# Side-chain swaps in a minibinder against steroid Delta-isomerase

The target was steroid Delta-isomerase from Gammaproteobacteria: MSKNPKLAAVEQYIKALTTHDMVAIANLYADDATIEDPVGSDIINGKDAIIRFYEVAFSSGISARLDGAVRICANHAVFPFIVELNPGNGEMRIEVIDQFTFNDDHKVVSMKAFWGEQNITTP

The starting minibinder was: SLEEELREFIREAKEAGLLPRYFWGAIILILLRKAKKDGAPEETIEALRSALRRAKRLFRRELRRLRQ

Backbone model:
Amino acid sequence: MSKNPKLAAVEQYIKALTTHDMVAIANLYADDATIEDPVGSDIINGKDAIIRFYEVAFSSGISARLDGAVRICANHAVFPFIVELNPGNGEMRIEVIDQFTFNDDHKVVSMKAFWGEQNITTP
Amino acid sequence: SLEEELREFIREAKEAGLLPRYFWGAIILILLRKAKKDGAPEETIEALRSALRRAKRLFRRELRRLRQ
């Protein structure tokens, strides 16, 4: 059965966050894409800046897993997931919901990450 | 203080025109603030400070590259 390309993109993203696959990240985003993470913060604009954002995230040793169904509607995917990191052998978690907006080439043109202080669990 | 560290990091990144590219460092500061507020183990606090220092080094390495 063929997989919805938006669903495949989300699954590839979650895998890339755990394997720290920068090539997969670069291939996911359109050249002029934006990130707002968390929503309410400054916008990160363009693939070069986006790559630098994930470079730091990956150097922090994050991993990720889906936390429910991926919702796909029109040119969007909205999905809950957990980011985990283990600073000093203490497990921290962030409960996040992302919204991907795709262009006609199935590249992400906008990513918005919804989370705040109440979504952070500390050891 | 942690708030002074956050302001200095934001100021340095903004002055260099690199704030959007290194925003994950600000996320690390948010995590560090929450960990300190919640009384997380000192090992966790120090590991987050080390992550912040790494983010600052990546920022400064990029700044040097742009100057060349």

All structures and outcomes here came from computation, and none was measured in the laboratory.

1. The first variant, E43Y, performed about like the starting design in silico. In the binder's helix 3, Glu43 had rested against the target's Gly88, whereas tyrosine met its Pro123. One contact seemed simply to replace another, and the starting design was kept.

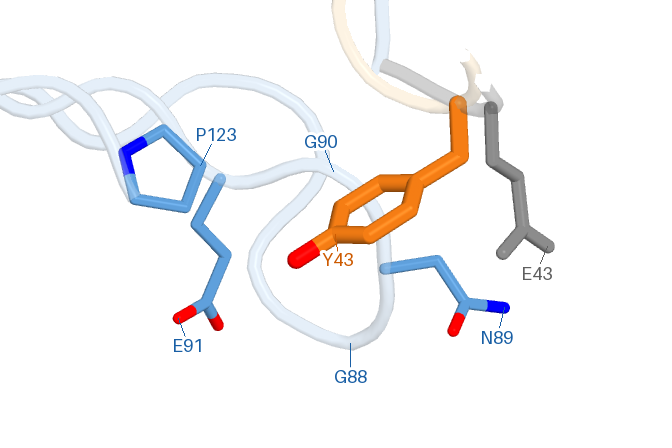
The E43Y swap, with the old side chain in gray, the new one in orange and target residues, including Gly88 and Pro123, in blue. Each close-up shows one of several predicted models, with close polar atoms joined by dashes; only those that persist from model to model count as bonds in the text.

2. Together, F23E and A51F were computed to be highly favorable. In helix 2, Phe23 had lain against the target's Asp37, Ser41 and Ile44; glutamate hydrogen-bonded to Ser41 and touched Ile44 and Phe53. In helix 3, Ala51 had only grazed the target's Ser60, while phenylalanine covered Val56 and Ser60. A polar group probably suited the loop and a large ring the helical surface, though the swaps were not introduced separately. Both were carried forward.

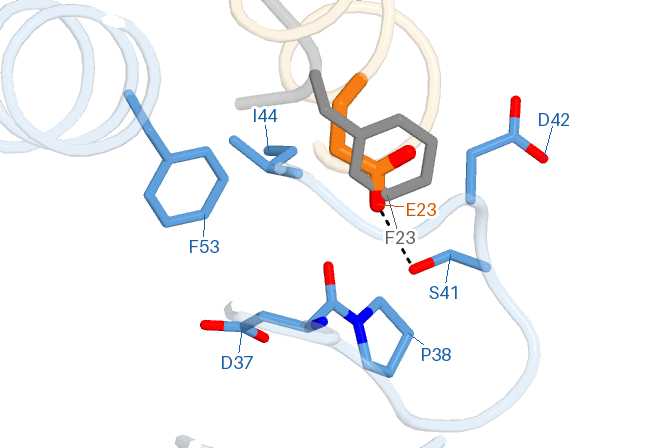
The F23E swap beside target residues Asp37, Ser41, Ile44 and Phe53.

3. The variant with P20Y and R54S greatly underperformed the best design so far in silico. In helix 2, tyrosine reached the same target residues as proline had: Ala49, Arg52 and Phe53. In helix 3, serine gave up Arg54's hydrogen bond to the backbone of the target's Ser59. Either swap could have been responsible, and neither was kept.

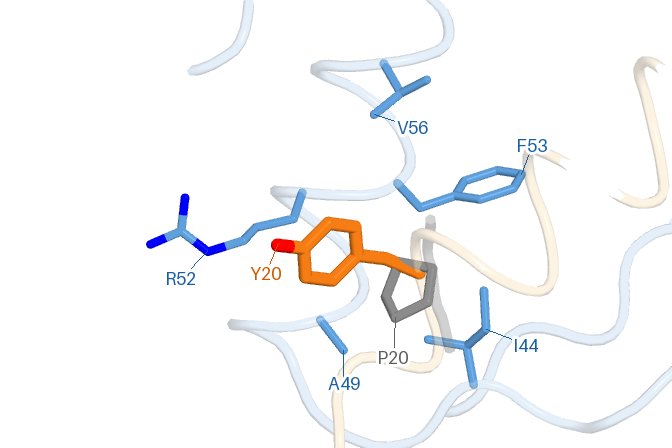
The P20Y swap with the target's Ala49, Arg52 and Phe53.

4. E43M was computed to be strongly unfavorable. Glutamate had skimmed the target's Asn89 and Glu91, and methionine settled against its Gly88. Contacts elsewhere came and went, but they did not explain so large a drop.

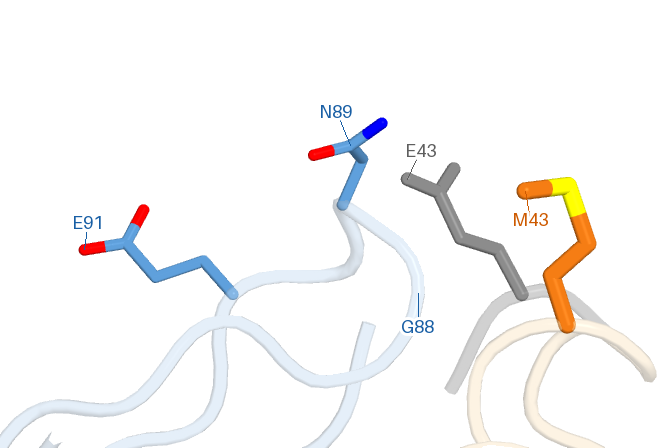
The E43M swap near target residues Gly88, Asn89 and Glu91.

5. With F51L, the design underperformed by a wide margin in silico. Leucine still met the target's Ser60 but no longer its Val56, suggesting that the ring's reach across this hydrophobic spot mattered.

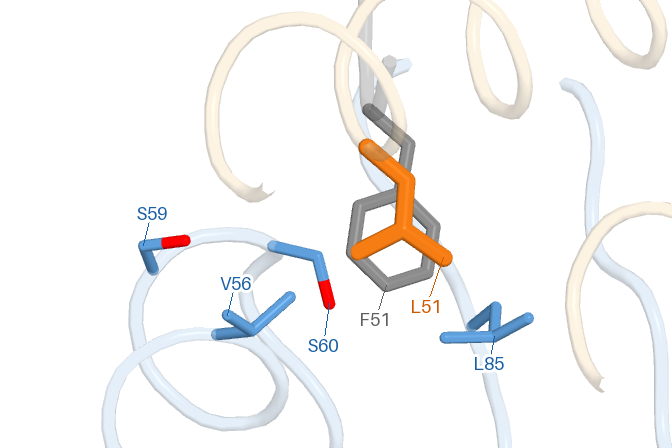
The F51L swap facing the target's Val56 and Ser60.

6. T44V, in helix 3, was computed to be very unfavorable. Threonine had hydrogen-bonded to the target's Glu91 and nestled against its Met92 and Pro123. Valine has a similar shape without the hydroxyl, so that bond may have mattered, but the variant could not be placed reliably on the target and its contacts remained uncertain.

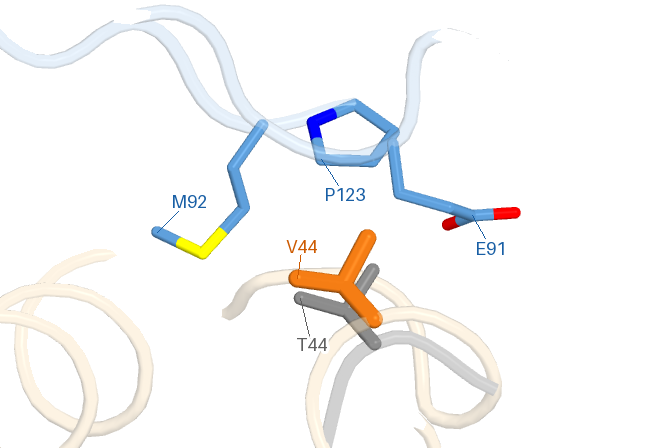
The T44V variant laid onto the earlier design's pose, with target residues Glu91, Met92 and Pro123.

7. Pairing D38E with F51M gave a variant that underperformed in silico. In helix 2, Asp38 had hydrogen-bonded to the target's Thr122, which the longer glutamate hardly touched. Methionine at position 51, like leucine, missed the target's Val56. Both losses plausibly contributed.

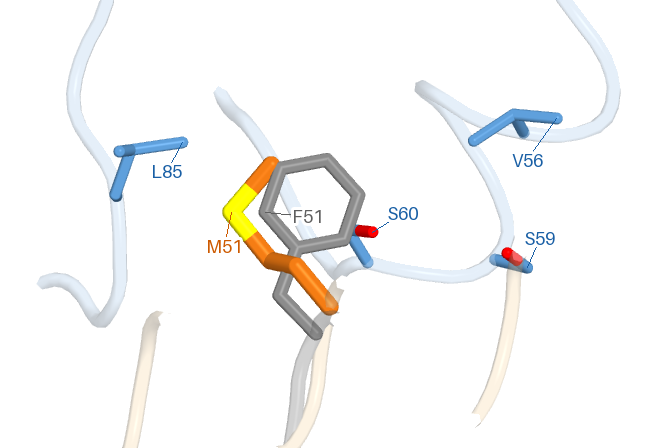
The F51M swap alongside target residues Val56 and Ser60.

8. R21K, in helix 2, was computed to be unfavorable. Arginine had formed a salt bridge with the target's Glu55, touched its Val56 and hydrogen-bonded to the backbone of its Arg52, despite their like charges. Lysine held no lasting contact, so positive charge alone was apparently not enough.

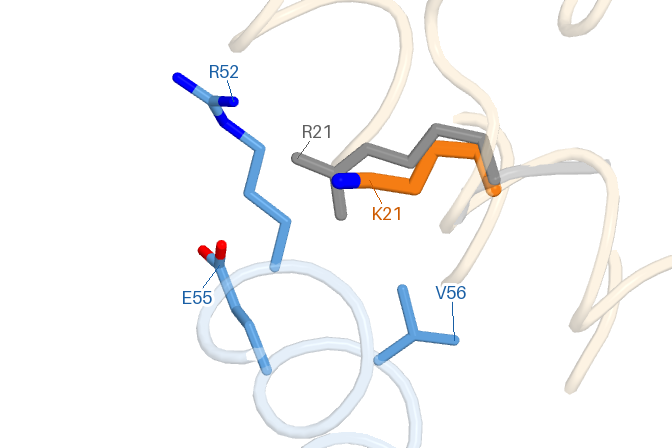
The R21K swap with the target's Arg52, Glu55 and Val56.

9. The combination of R21Q and K34F came out about even in silico and was not adopted. Glutamine retained just a glancing contact with the target's Arg52. Further along helix 2, Lys34 had touched the target's Glu117 and Ile120, while phenylalanine spread over Ile120, Thr121 and Thr122. A gain there might have offset a loss at position 21.

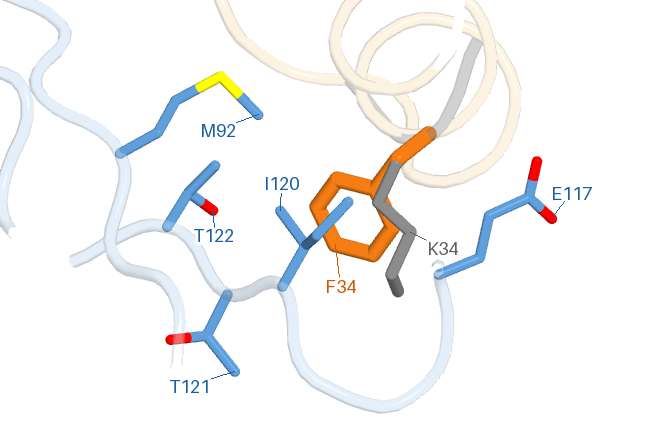
The K34F swap among target residues Glu117, Ile120, Thr121 and Thr122.

10. L31A underperformed severely in silico. From helix 2, leucine had reached into a hydrophobic cluster formed by the target's Leu85, Met92, Ile94 and Ile120. Alanine reached only Met92, probably leaving much of that space unfilled.

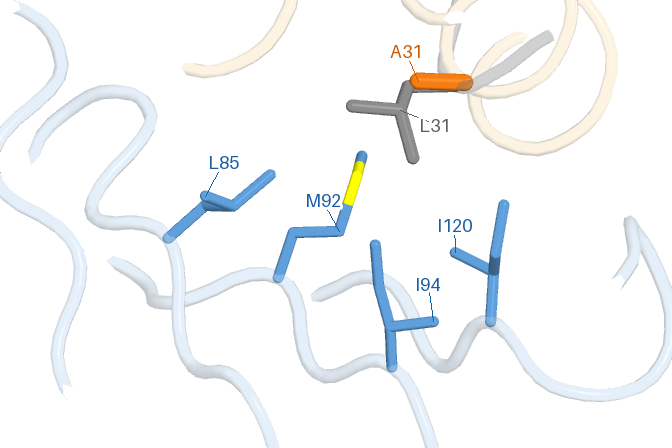
The L31A swap amid the target's Leu85, Met92, Ile94 and Ile120.

11. In helix 3, L58Y was computed to be highly unfavorable. Leucine had leaned on the target's Glu55 and Val56, and tyrosine kept only Val56. The binder's Leu19 and Pro20 also lost contacts, so the bulkier ring may have shifted how the binder sat.

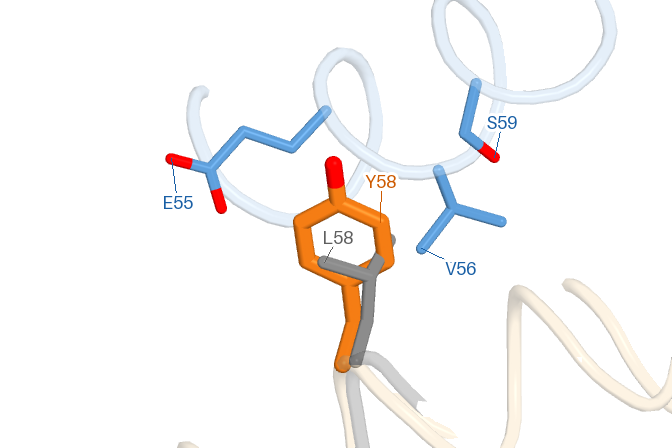
The L58Y swap next to target residues Glu55, Val56 and Ser59.

12. A26K far outperformed the best design so far in silico. Alanine, in helix 2, had made no consistent contact, whereas lysine formed a salt bridge with Asp42 in a target loop. That charge pair likely drove the gain, even though the binder's Tyr22 lost its hydrogen bond to the same aspartate. The swap was carried forward.

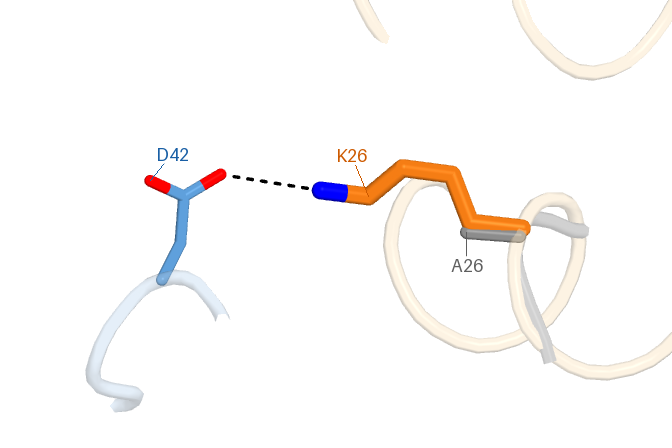
The A26K swap and the target's Asp42.

13. E23D was computed to be strongly unfavorable. Glutamate had hydrogen-bonded to the target's Ser41 and lain against its Ile44, but aspartate merely brushed Ser41 and Asp42. With the charge unchanged, the shorter reach was the likely cause.

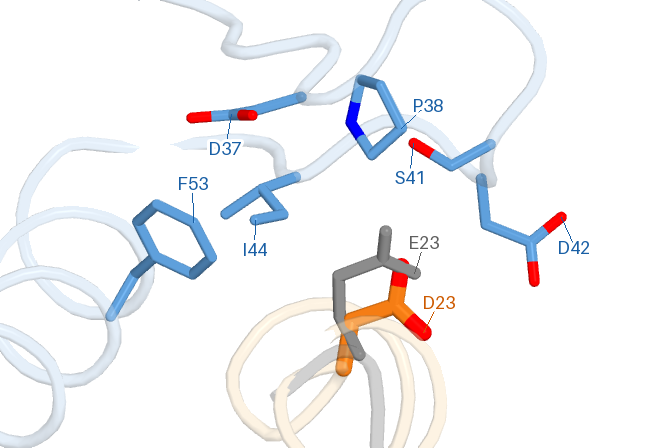
The E23D swap beside target residues Ser41, Asp42 and Ile44.

14. The R21Y variant outperformed the best design so far in silico. Tyrosine gave up arginine's salt bridge to the target's Glu55 and its backbone hydrogen bond to the target's Arg52, and lay against Arg52 and Val56. The ring probably helped by avoiding repulsion from Arg52 while holding contact that lysine and glutamine had not. This swap was kept.

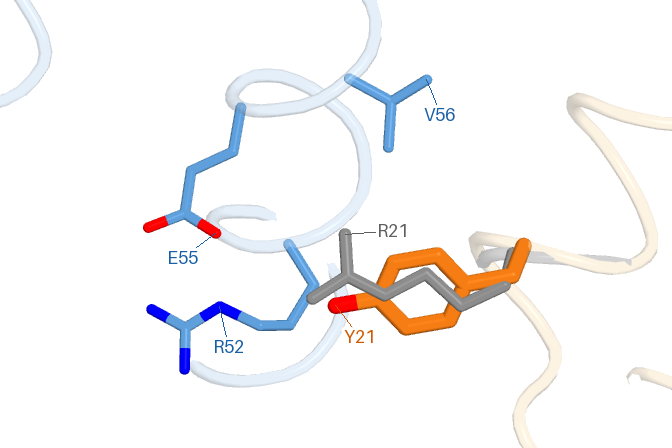
The R21Y swap with the target's Arg52, Glu55 and Val56.

15. L19A, in helix 2, was computed to be roughly neutral. Leucine had touched the target's Asp42, and alanine scarcely met its Ile43 and Ile44. The binder's Glu23 and Lys26 lost their bonds to Asp42, but its Tyr22 regained one, perhaps in compensation. Leucine stayed.

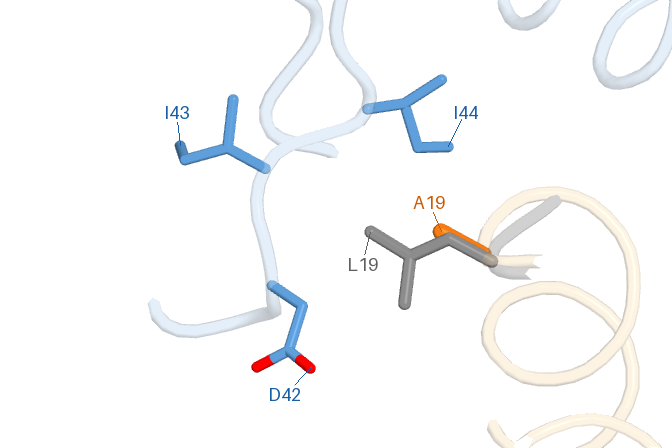
The L19A swap near target residues Asp42, Ile43 and Ile44.

16. Making L31I and A47Y together changed little in silico. Isoleucine kept the target's Met92 and traded Leu85 and Ile120 for Ile94. In helix 3, where Ala47 had lacked a regular partner, tyrosine touched the target's Leu85 and Asn86 and hydrogen-bonded to the backbone of its Ser60. The effects may have balanced, and neither swap was retained.

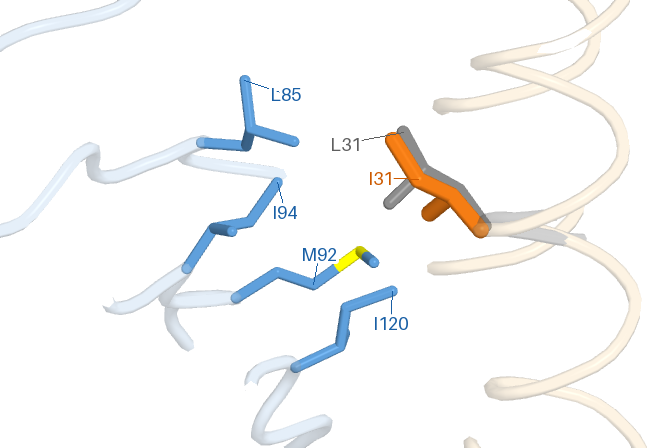
The L31I swap amid the target's Leu85, Met92, Ile94 and Ile120.

17. L58I roughly matched the best design so far in silico and did not replace it. Isoleucine met the target's Glu55 and Val56 just as leucine had, suggesting that either aliphatic shape fitted.

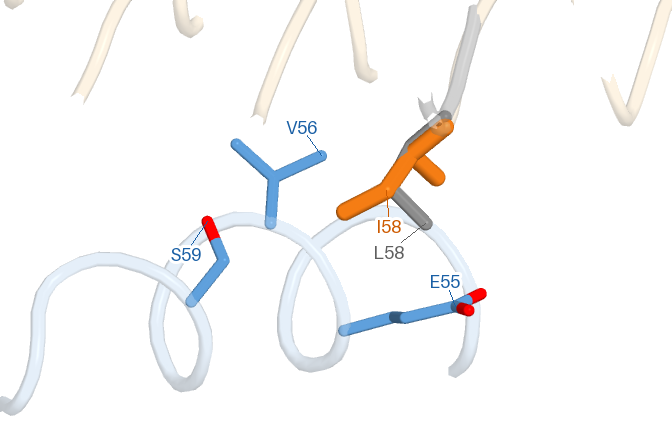
The L58I swap next to target residues Glu55, Val56 and Ser59.

The best design overall carried R21Y, F23E, A26K and A51F, and it far outperformed the start in silico, with a confidently predicted interface. Its sequence was: SLEEELREFIREAKEAGLLPYYEWGKIILILLRKAKKDGAPEETIEALRSFLRRAKRLFRRELRRLRQ

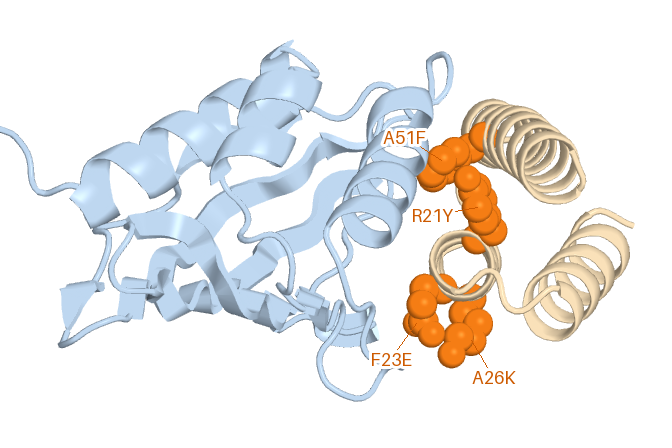
The whole final complex, with the target in pale blue, the binder in pale orange and the side chains that differ from the start as orange spheres.

The predictions favored a binder whose helices 2 and 3 filled the target's hydrophobic patches with side chains of fitting size. The binder's Leu31 occupied the cluster around the target's Met92, while Phe51 and either leucine or isoleucine at position 58 covered the target's Val56. The binder's Trp24 and Ile27 lay against the target's Phe53 but were never varied.

Around those patches, the predictions favored long, charged side chains facing the target's Ser41 and Asp42, namely glutamate at binder position 23 and lysine at 26. They also preferred an uncharged aromatic ring at 21, beside the target's Arg52, and threonine over valine at 44. The changes they disfavored were aspartate at 23, alanine at 31, leucine at 51, tyrosine at 58, lysine at 21 and methionine at 43. Keeping the binder's Pro20, Asp38 and Arg54 also looked prudent, although these were changed only in paired swaps.